The chemical problem at this site, on a putative acyltransferase, is how to cover a patch of aliphatic and aromatic side chains that has arginines and serines mixed in along its helices and loops. The nonpolar groups gain from being taken out of water, while the polar ones pay for it unless they find new partners.

The target sequence is: MSLVTSLIYRRRSRVFGRLVQEALALYGMEVPAAAEIGPGLVVFHRGFGTVLHPYTTLGANVTLYNGVTIGRADPWVPQELSAMRRVVLEDGVMVCAGAKIVCKSGTLTVGADTVVGANAVLTRSTGPGEIWAGAPARKVGERRRVSEQGREPVGG

The starting design, a helical minibinder of 86 residues, is: MREAVRSFLRRIIDDEDYSEEQREAAREVARELEEEGSEELFELFYEIYQFFYEIAGDASGGDDESIERGVLRIMAFLIALYKRRR

Modelled complex:
Amino acid sequence: MSLVTSLIYRRRSRVFGRLVQEALALYGMEVPAAAEIGPGLVVFHRGFGTVLHPYTTLGANVTLYNGVTIGRADPWVPQELSAMRRVVLEDGVMVCAGAKIVCKSGTLTVGADTVVGANAVLTRSTGPGEIWAGAPARKVGERRRVSEQGREPVGG
Amino acid sequence: MREAVRSFLRRIIDDEDYSEEQREAAREVARELEEEGSEELFELFYEIYQFFYEIAGDASGGDDESIERGVLRIMAFLIALYKRRR
Repeated sequence: MSLVTSLIYRRRSRVFGRLVQEALALYGMEVPAAAEIGPGLVVFHRGFGTVLHPYTTLGANVTLYNGVTIGRADPWVPQELSAMRRVVLEDGVMVCAGAKIVCKSGTLTVGADTVVGANAVLTRSTGPGEIWAGAPARKVGERRRVSEQGREPVGG
Repeated sequence: MREAVRSFLRRIIDDEDYSEEQREAAREVARELEEEGSEELFELFYEIYQFFYEIAGDASGGDDESIERGVLRIMAFLIALYKRRR
């Protein structure tokens, strides 16, 4: 487990949790105590520039690169008037460098094992095992398991 | 690693280049660490130090002493912020 990941899991420590949060913030990363983070988090490039919204849930074995943003679509509105409720990254989701996940309303769910491509701007929920890219992001493919190497899977 | 943490705090406490607020905050953190006594708390404080040391070391070029001094300045700043906000 990397040092940055160890610090992230300790952000809620009773005694020094706020010190951890200030250390991460000074470094350039914001992971609020309120965010729920499942086991097995992988953070690439020490998570530099990654900012999570307090209403975030990460499942097990999520991967976050640097420069990721999870936020709401209406920053000019007070939080109590926002229609956003939560962003959920299910198990095995990978969010690549610079990707933004921006929730307009309700719960935005990124389905298990889905990849959100570098610099993508995701504004709606996905299914599992998908690959999303672009701004605004759209589905551009499906994720392949390593053991399934072989012919091109056109048509299924 | 308890001795490393004690040494880091002592270096802040005893160095007049740090502000009175920073030195006072370091004394309070040192007391809290000893009063709570938990290995987990010493480990957490040491991991914060190591995190910034790793970052500074990856930039390379500095000797160990100049890297340590820079990291201690960061730690003193963070400790003072922590004590202000409680």

All the structures and effects described here come from computation, and none has been tested in an experiment.

In the starting model, binder helix 3 runs along the patch, from Leu41 on the target's Val15 and Phe16, through Ile48, Phe51 and Phe52, to Glu54 and Asp58, which form salt bridges with target Arg46. Binder helix 4 lies against the target's Leu19, Glu22, Ala23 and Leu26, and helix 2 helps cover target Phe16. Each variant below makes one replacement in the best design so far, the incumbent, and is compared with it.

E40W puts a tryptophan on binder helix 3, where Glu40 only grazes target Arg10. The replacement is predicted to be severely damaging. The variant cannot be placed reliably on the target, so there are no new contacts to interpret. A bulky indole may fit poorly here, or the negative charge may be useful near the arginine.

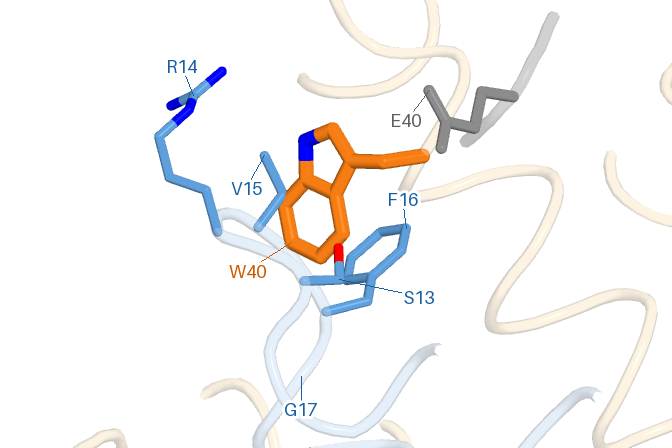
E40W is laid onto the earlier design's pose, with the old side chain in gray, the new one in orange and target residues Ser13 to Gly17 in blue. Only one of the repeated predictions is pictured each time, with dashes for its possible hydrogen bonds; only those that persist from model to model count as bonds in the text.

Further along helix 3, Q50F replaces a glutamine that makes marginal contact with target Leu3. This is predicted to be damaging, and no dependable binding mode emerges. Phenylalanine beside leucine sounds reasonable, but a nearby nonpolar residue does not guarantee room for a ring. The actual cause is unresolved.

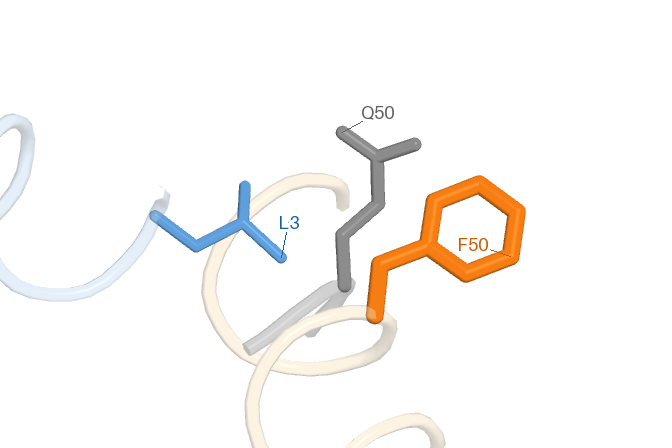
Q50F is shown beside target Leu3.

L44K changes a helix 3 leucine that rests against the target's Arg10, Phe16 and Val20. The prediction is that it is highly damaging, and it leaves the geometry of the complex uncertain. A likely reason is that lysine brings a positive charge close to target Arg10, where the two would repel.

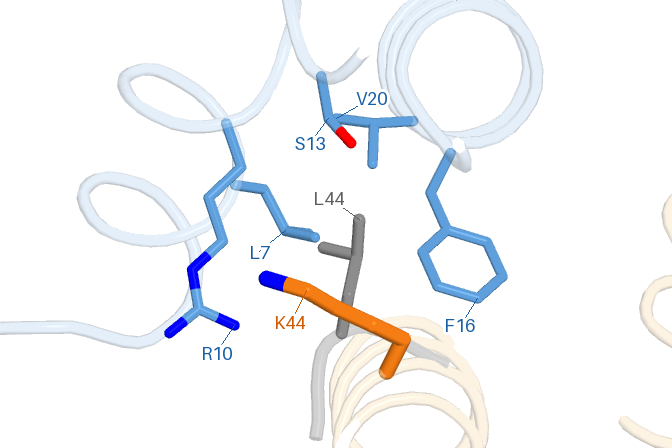
L44K is shown among target Leu7, Arg10, Ser13, Phe16 and Val20.

Next door, binder Phe45 leans on target Leu19, and F45L exchanges its ring for a leucine. The variant is predicted to be damaging. Leu45 only brushes Leu19, and the surrounding contacts shift. Binder Glu40 gains a hydrogen bond to target Ser13 and contact with Phe16, while binder Ile48 trades target Val20 for Ala23. The binder's Leu33 and Leu41 lose target Phe16 and Val15, respectively. Leucine's particular shape may unsettle the local packing, though the contacts do not single out a cause.

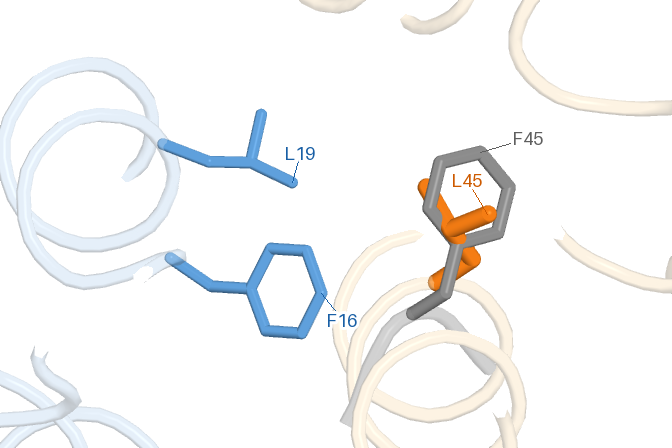
F45L is drawn with target Phe16 and Leu19.

F52Y adds a hydroxyl to the helix 3 ring that sits on target Ala23. It is predicted to be severely damaging, with no trustworthy model of the complex. Plausibly the ring's tip occupies a snug, nonpolar space, where a hydroxyl would need extra room and would shed water without finding a hydrogen bond partner.

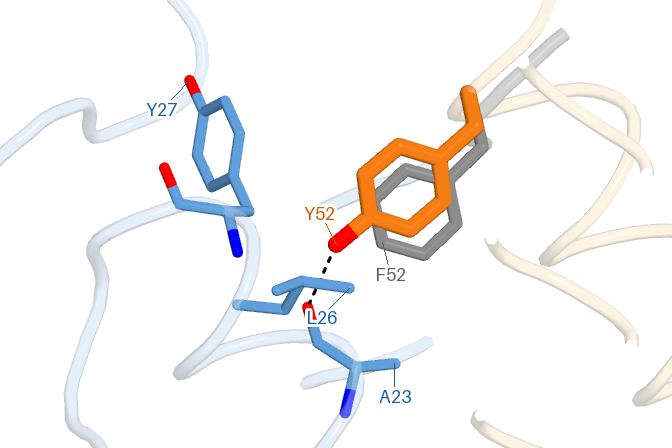
F52Y is shown against target Ala23, Leu26 and Tyr27.

On binder helix 4, F77I replaces a phenylalanine in contact with target Leu26. The computed effect is damaging. Ile77 still reaches Leu26, and the binder's Glu40, Ile48 and Leu78 pick up target Phe16, Ala23 and Leu19, respectively. However, binder Leu33 loses target Phe16, Leu41 loses Val15, and Ile48 loses Val20. Such distant changes suggest that swapping a flat ring for a branched side chain alters how the whole binder sits.

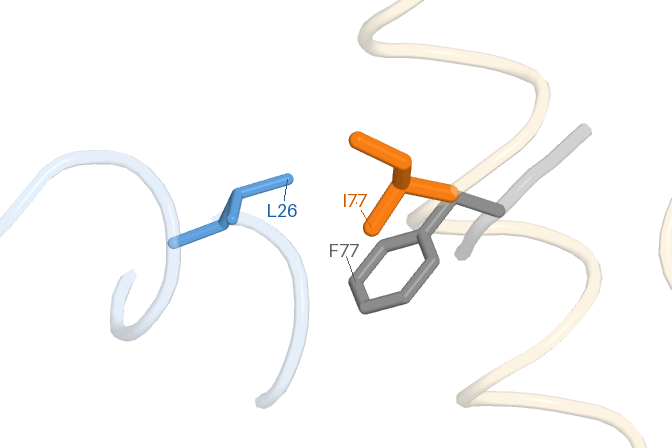
F77I is drawn next to target Leu26.

E32I falls in binder helix 2, where Glu32 lies at the very edge of contact with target Phe16. It is predicted to be strongly damaging, and the binder finds no convincing placement. So slight a contact does not explain the result. One possibility is that isoleucine, which favors helices less than glutamate does, disturbs the binder's own structure.

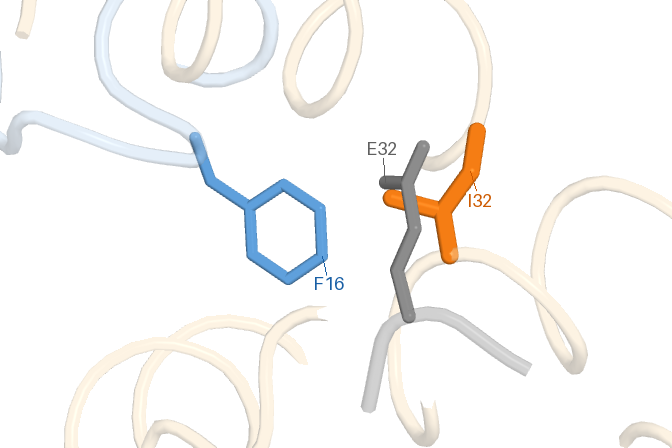
E32I is laid onto the earlier design's pose near target Phe16.

L41A shortens the helix 3 leucine that lies on the target's loop residues Val15 and Phe16. This replacement is predicted to be advantageous, and the variant becomes the incumbent. Ala41 touches both of the same residues, so the contacts alone do not account for the gain. A methyl group may be enough here, letting the helix lie comfortably against the loop, and alanine is also a good helix former.

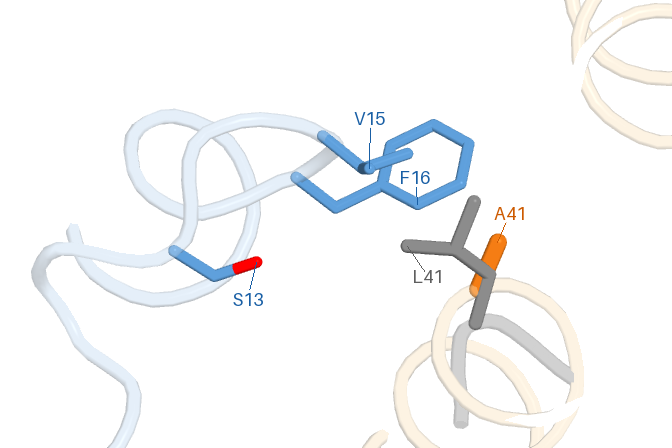
L41A is shown with target Ser13, Val15 and Phe16.

With Ala41 in place, L78Y alters a helix 4 leucine nestled against the target's Glu22, Ala23 and Leu26. The outcome is predicted to be severely damaging. No reliable complex is obtained, probably because a long, rigid phenol cannot fit where the two helices meet.

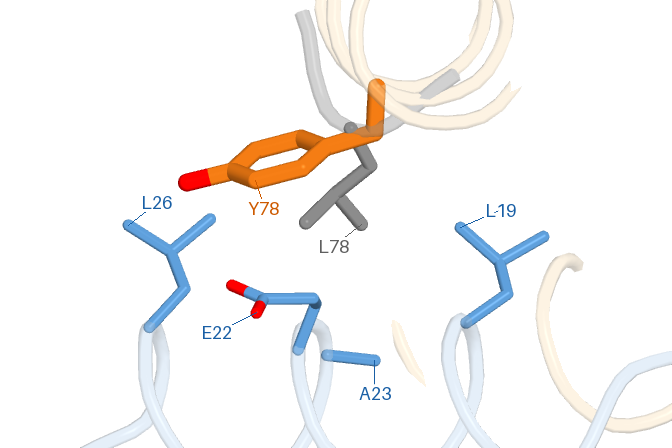
L78Y is shown among target Leu19, Glu22, Ala23 and Leu26.

L78I replaces that same leucine, on target Glu22, Ala23 and Leu26, with its isomer. It is predicted to be tolerated, with no real change, and the incumbent stays. Ile78 keeps those contacts and adds target Leu19, while binder Arg85 gains a backbone hydrogen bond to target Arg18. Taken with the tyrosine result, this suggests that size and aliphatic character matter more here than branching. Extra contacts need not make a better design.

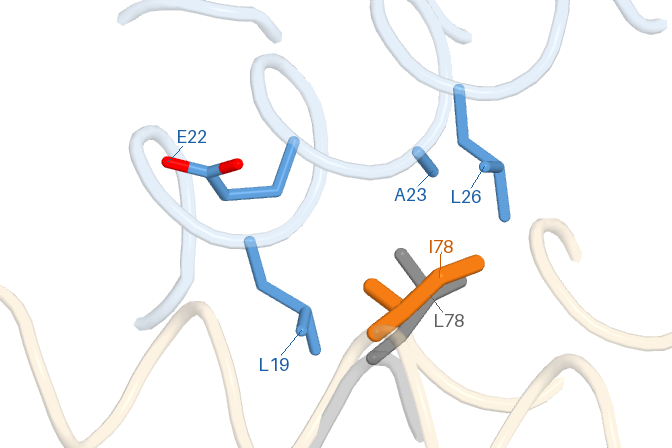
L78I is drawn with target Leu19, Glu22, Ala23 and Leu26.

F77H returns to the helix 4 phenylalanine that covers target Leu26. Histidine is predicted to be tolerated, essentially neutral, and is not carried forward. His77 stays on Leu26, binder Leu78 gains target Leu19, and binder Ala41 loses target Val15. Since histidine holds level where isoleucine falls behind, a flat ring may count for more at this position than hydrophobicity does.

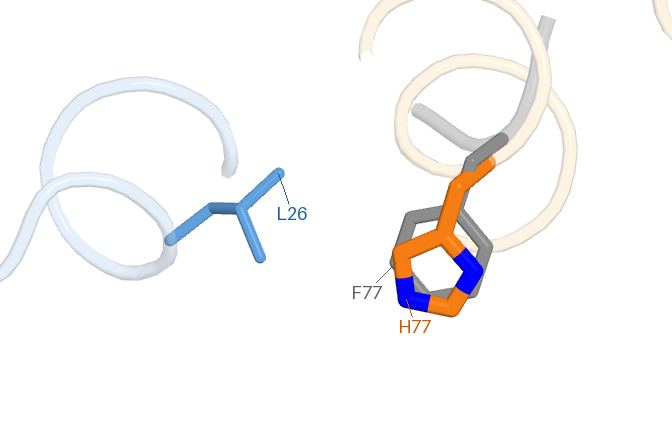
F77H is shown beside target Leu26.

R86K changes the binder's C-terminal residue, a loop arginine that just skims target Arg18. The variant is predicted to be tolerated but brings no gain, so Arg86 remains. Lys86 has no persistent contact with the target, and a replacement that keeps the charge at such a peripheral position presumably has little to disturb.

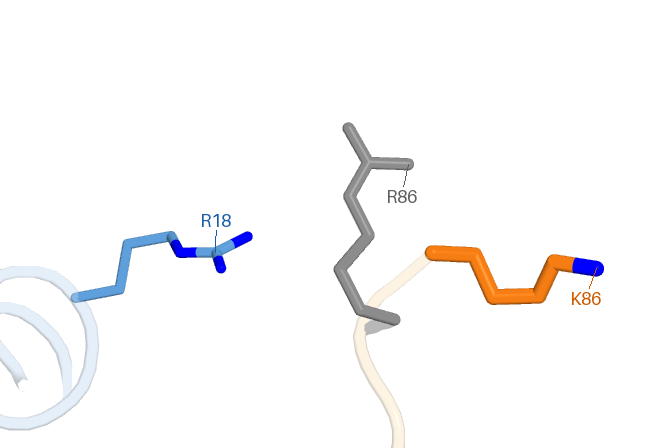
R86K is drawn near target Arg18.

L44D puts an aspartate in place of the helix 3 leucine that contacts target Arg10, Phe16 and Val20. It is predicted to be advantageous and joins L41A in the incumbent. Asp44 forms a salt bridge with target Arg10 and a hydrogen bond to Ser13 while still touching Phe16 and Val20. The binder's Glu40, Glu47 and Ile48 also gain packing against target Ser13, Arg10 and Ala23, respectively. The contrast with lysine points to the sign of the charge: a short acid can satisfy polar groups that leucine can only cover.

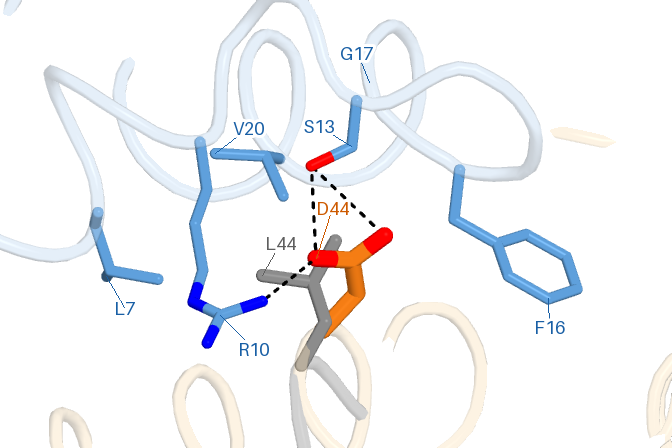
L44D is shown among target Leu7, Arg10, Ser13, Phe16, Gly17 and Val20.

One helical turn away, E47L replaces a glutamate that hydrogen bonds to target Ser6 and lies against Arg10 in a salt bridge. The prediction is that it is advantageous, and it too is kept. Leu47 settles against target Ser6 and Leu7, while binder Glu40 loses its contact with target Ser13. With binder Asp44 already paired to the arginine, the glutamate may be dispensable, and leucine offers nonpolar packing at a lower desolvation cost. Whether it would help without Asp44 is untested.

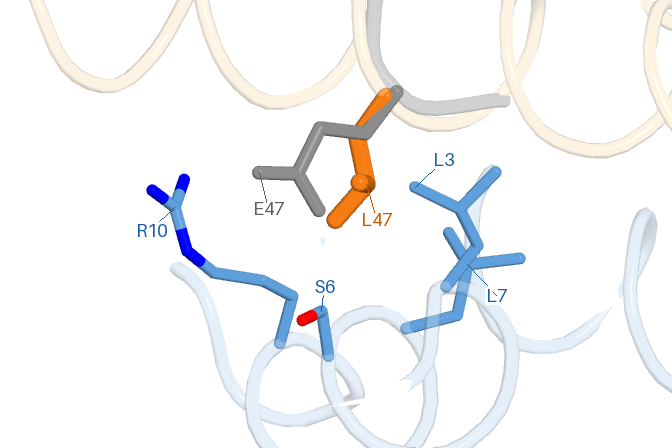
E47L is drawn with target Leu3, Ser6, Leu7 and Arg10.

Y82R changes a helix 4 tyrosine that, in the incumbent, touches the target's Phe16, Arg18 and Leu19. It is predicted to be tolerated, on a par with the incumbent, and is not adopted. Arg82 keeps Phe16 and Leu19 and hydrogen bonds to the backbone of target Val15. Binder Asp44 gains packing with target Arg10, as does binder Ile79 with target Leu19. Arginine's long stem and polar tip can apparently stand in for the tyrosine.

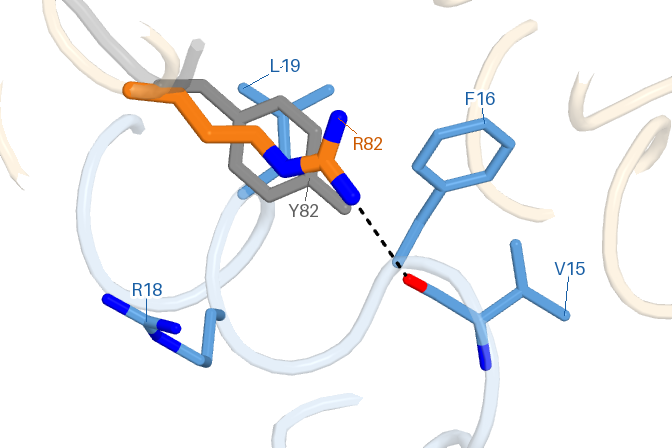
Y82R is shown with target Val15, Phe16, Arg18 and Leu19.

F45V replaces the helix 3 phenylalanine that now contacts both Phe16 and Leu19 of the target. Valine is predicted to be advantageous, and this variant takes over as the incumbent. Val45 retains only Phe16, so the contacts do not explain the improvement. A compact side chain may let its neighbors seat better. Leucine was tried here before the replacements at binder positions 41, 44 and 47, so its opposite outcome could reflect either shape or context.

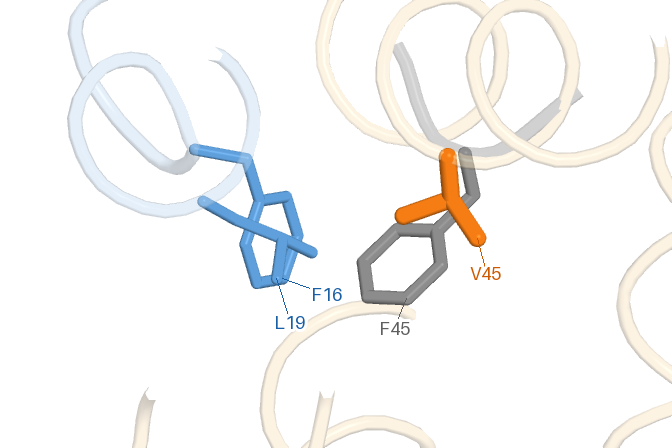
F45V is drawn beside target Phe16 and Leu19.

The best design overall is L41A+L44D+F45V+E47L, which is predicted to be far better than the start and has a confidently modelled interface.

Its sequence is: MREAVRSFLRRIIDDEDYSEEQREAAREVARELEEEGSEEAFEDVYLIYQFFYEIAGDASGGDDESIERGVLRIMAFLIALYKRRR

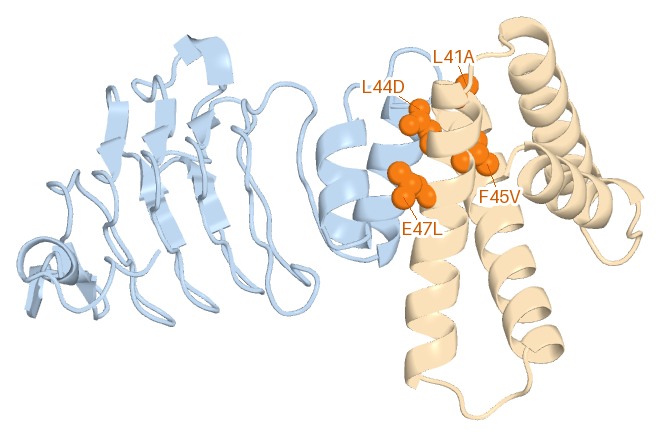
The whole final complex is shown with the target in pale blue, the binder in pale orange and the side chains of L41A+L44D+F45V+E47L as orange spheres.

For this target, the predictions favor a nonpolar core carried mainly by binder helix 3. In the final model, Ile48 covers the target's Leu19, Val20 and Ala23, Phe51 covers its Leu3, Val4, Leu7 and Tyr27, and Phe52 meets its Ala23 and Tyr27. Binder helix 4 supports this with a flat ring at position 77, leucine or isoleucine at 78, and tyrosine or arginine at 82. Near target Phe16, the favored binder residues are small, Ala41 and Val45, with Val29 and Leu33 completing the cover.

Around that core, the predictions favor complementary charge. The clearest case is binder Asp44, facing target Arg10 and Ser13, with Leu47 alongside it, ending up against target Ser6 and Arg10. The model also pairs binder Glu36 with target Arg14, Glu43 with Arg10, Glu54 and Asp58 with Arg46, and Arg85 with Glu22, although these binder positions, like 48 and 51, are never varied. The predictions argue against a positive charge at binder position 44, tyrosine at 52 or 78, isoleucine at 77, and large hydrophobic replacements at the polar fringe positions 32, 40 and 50.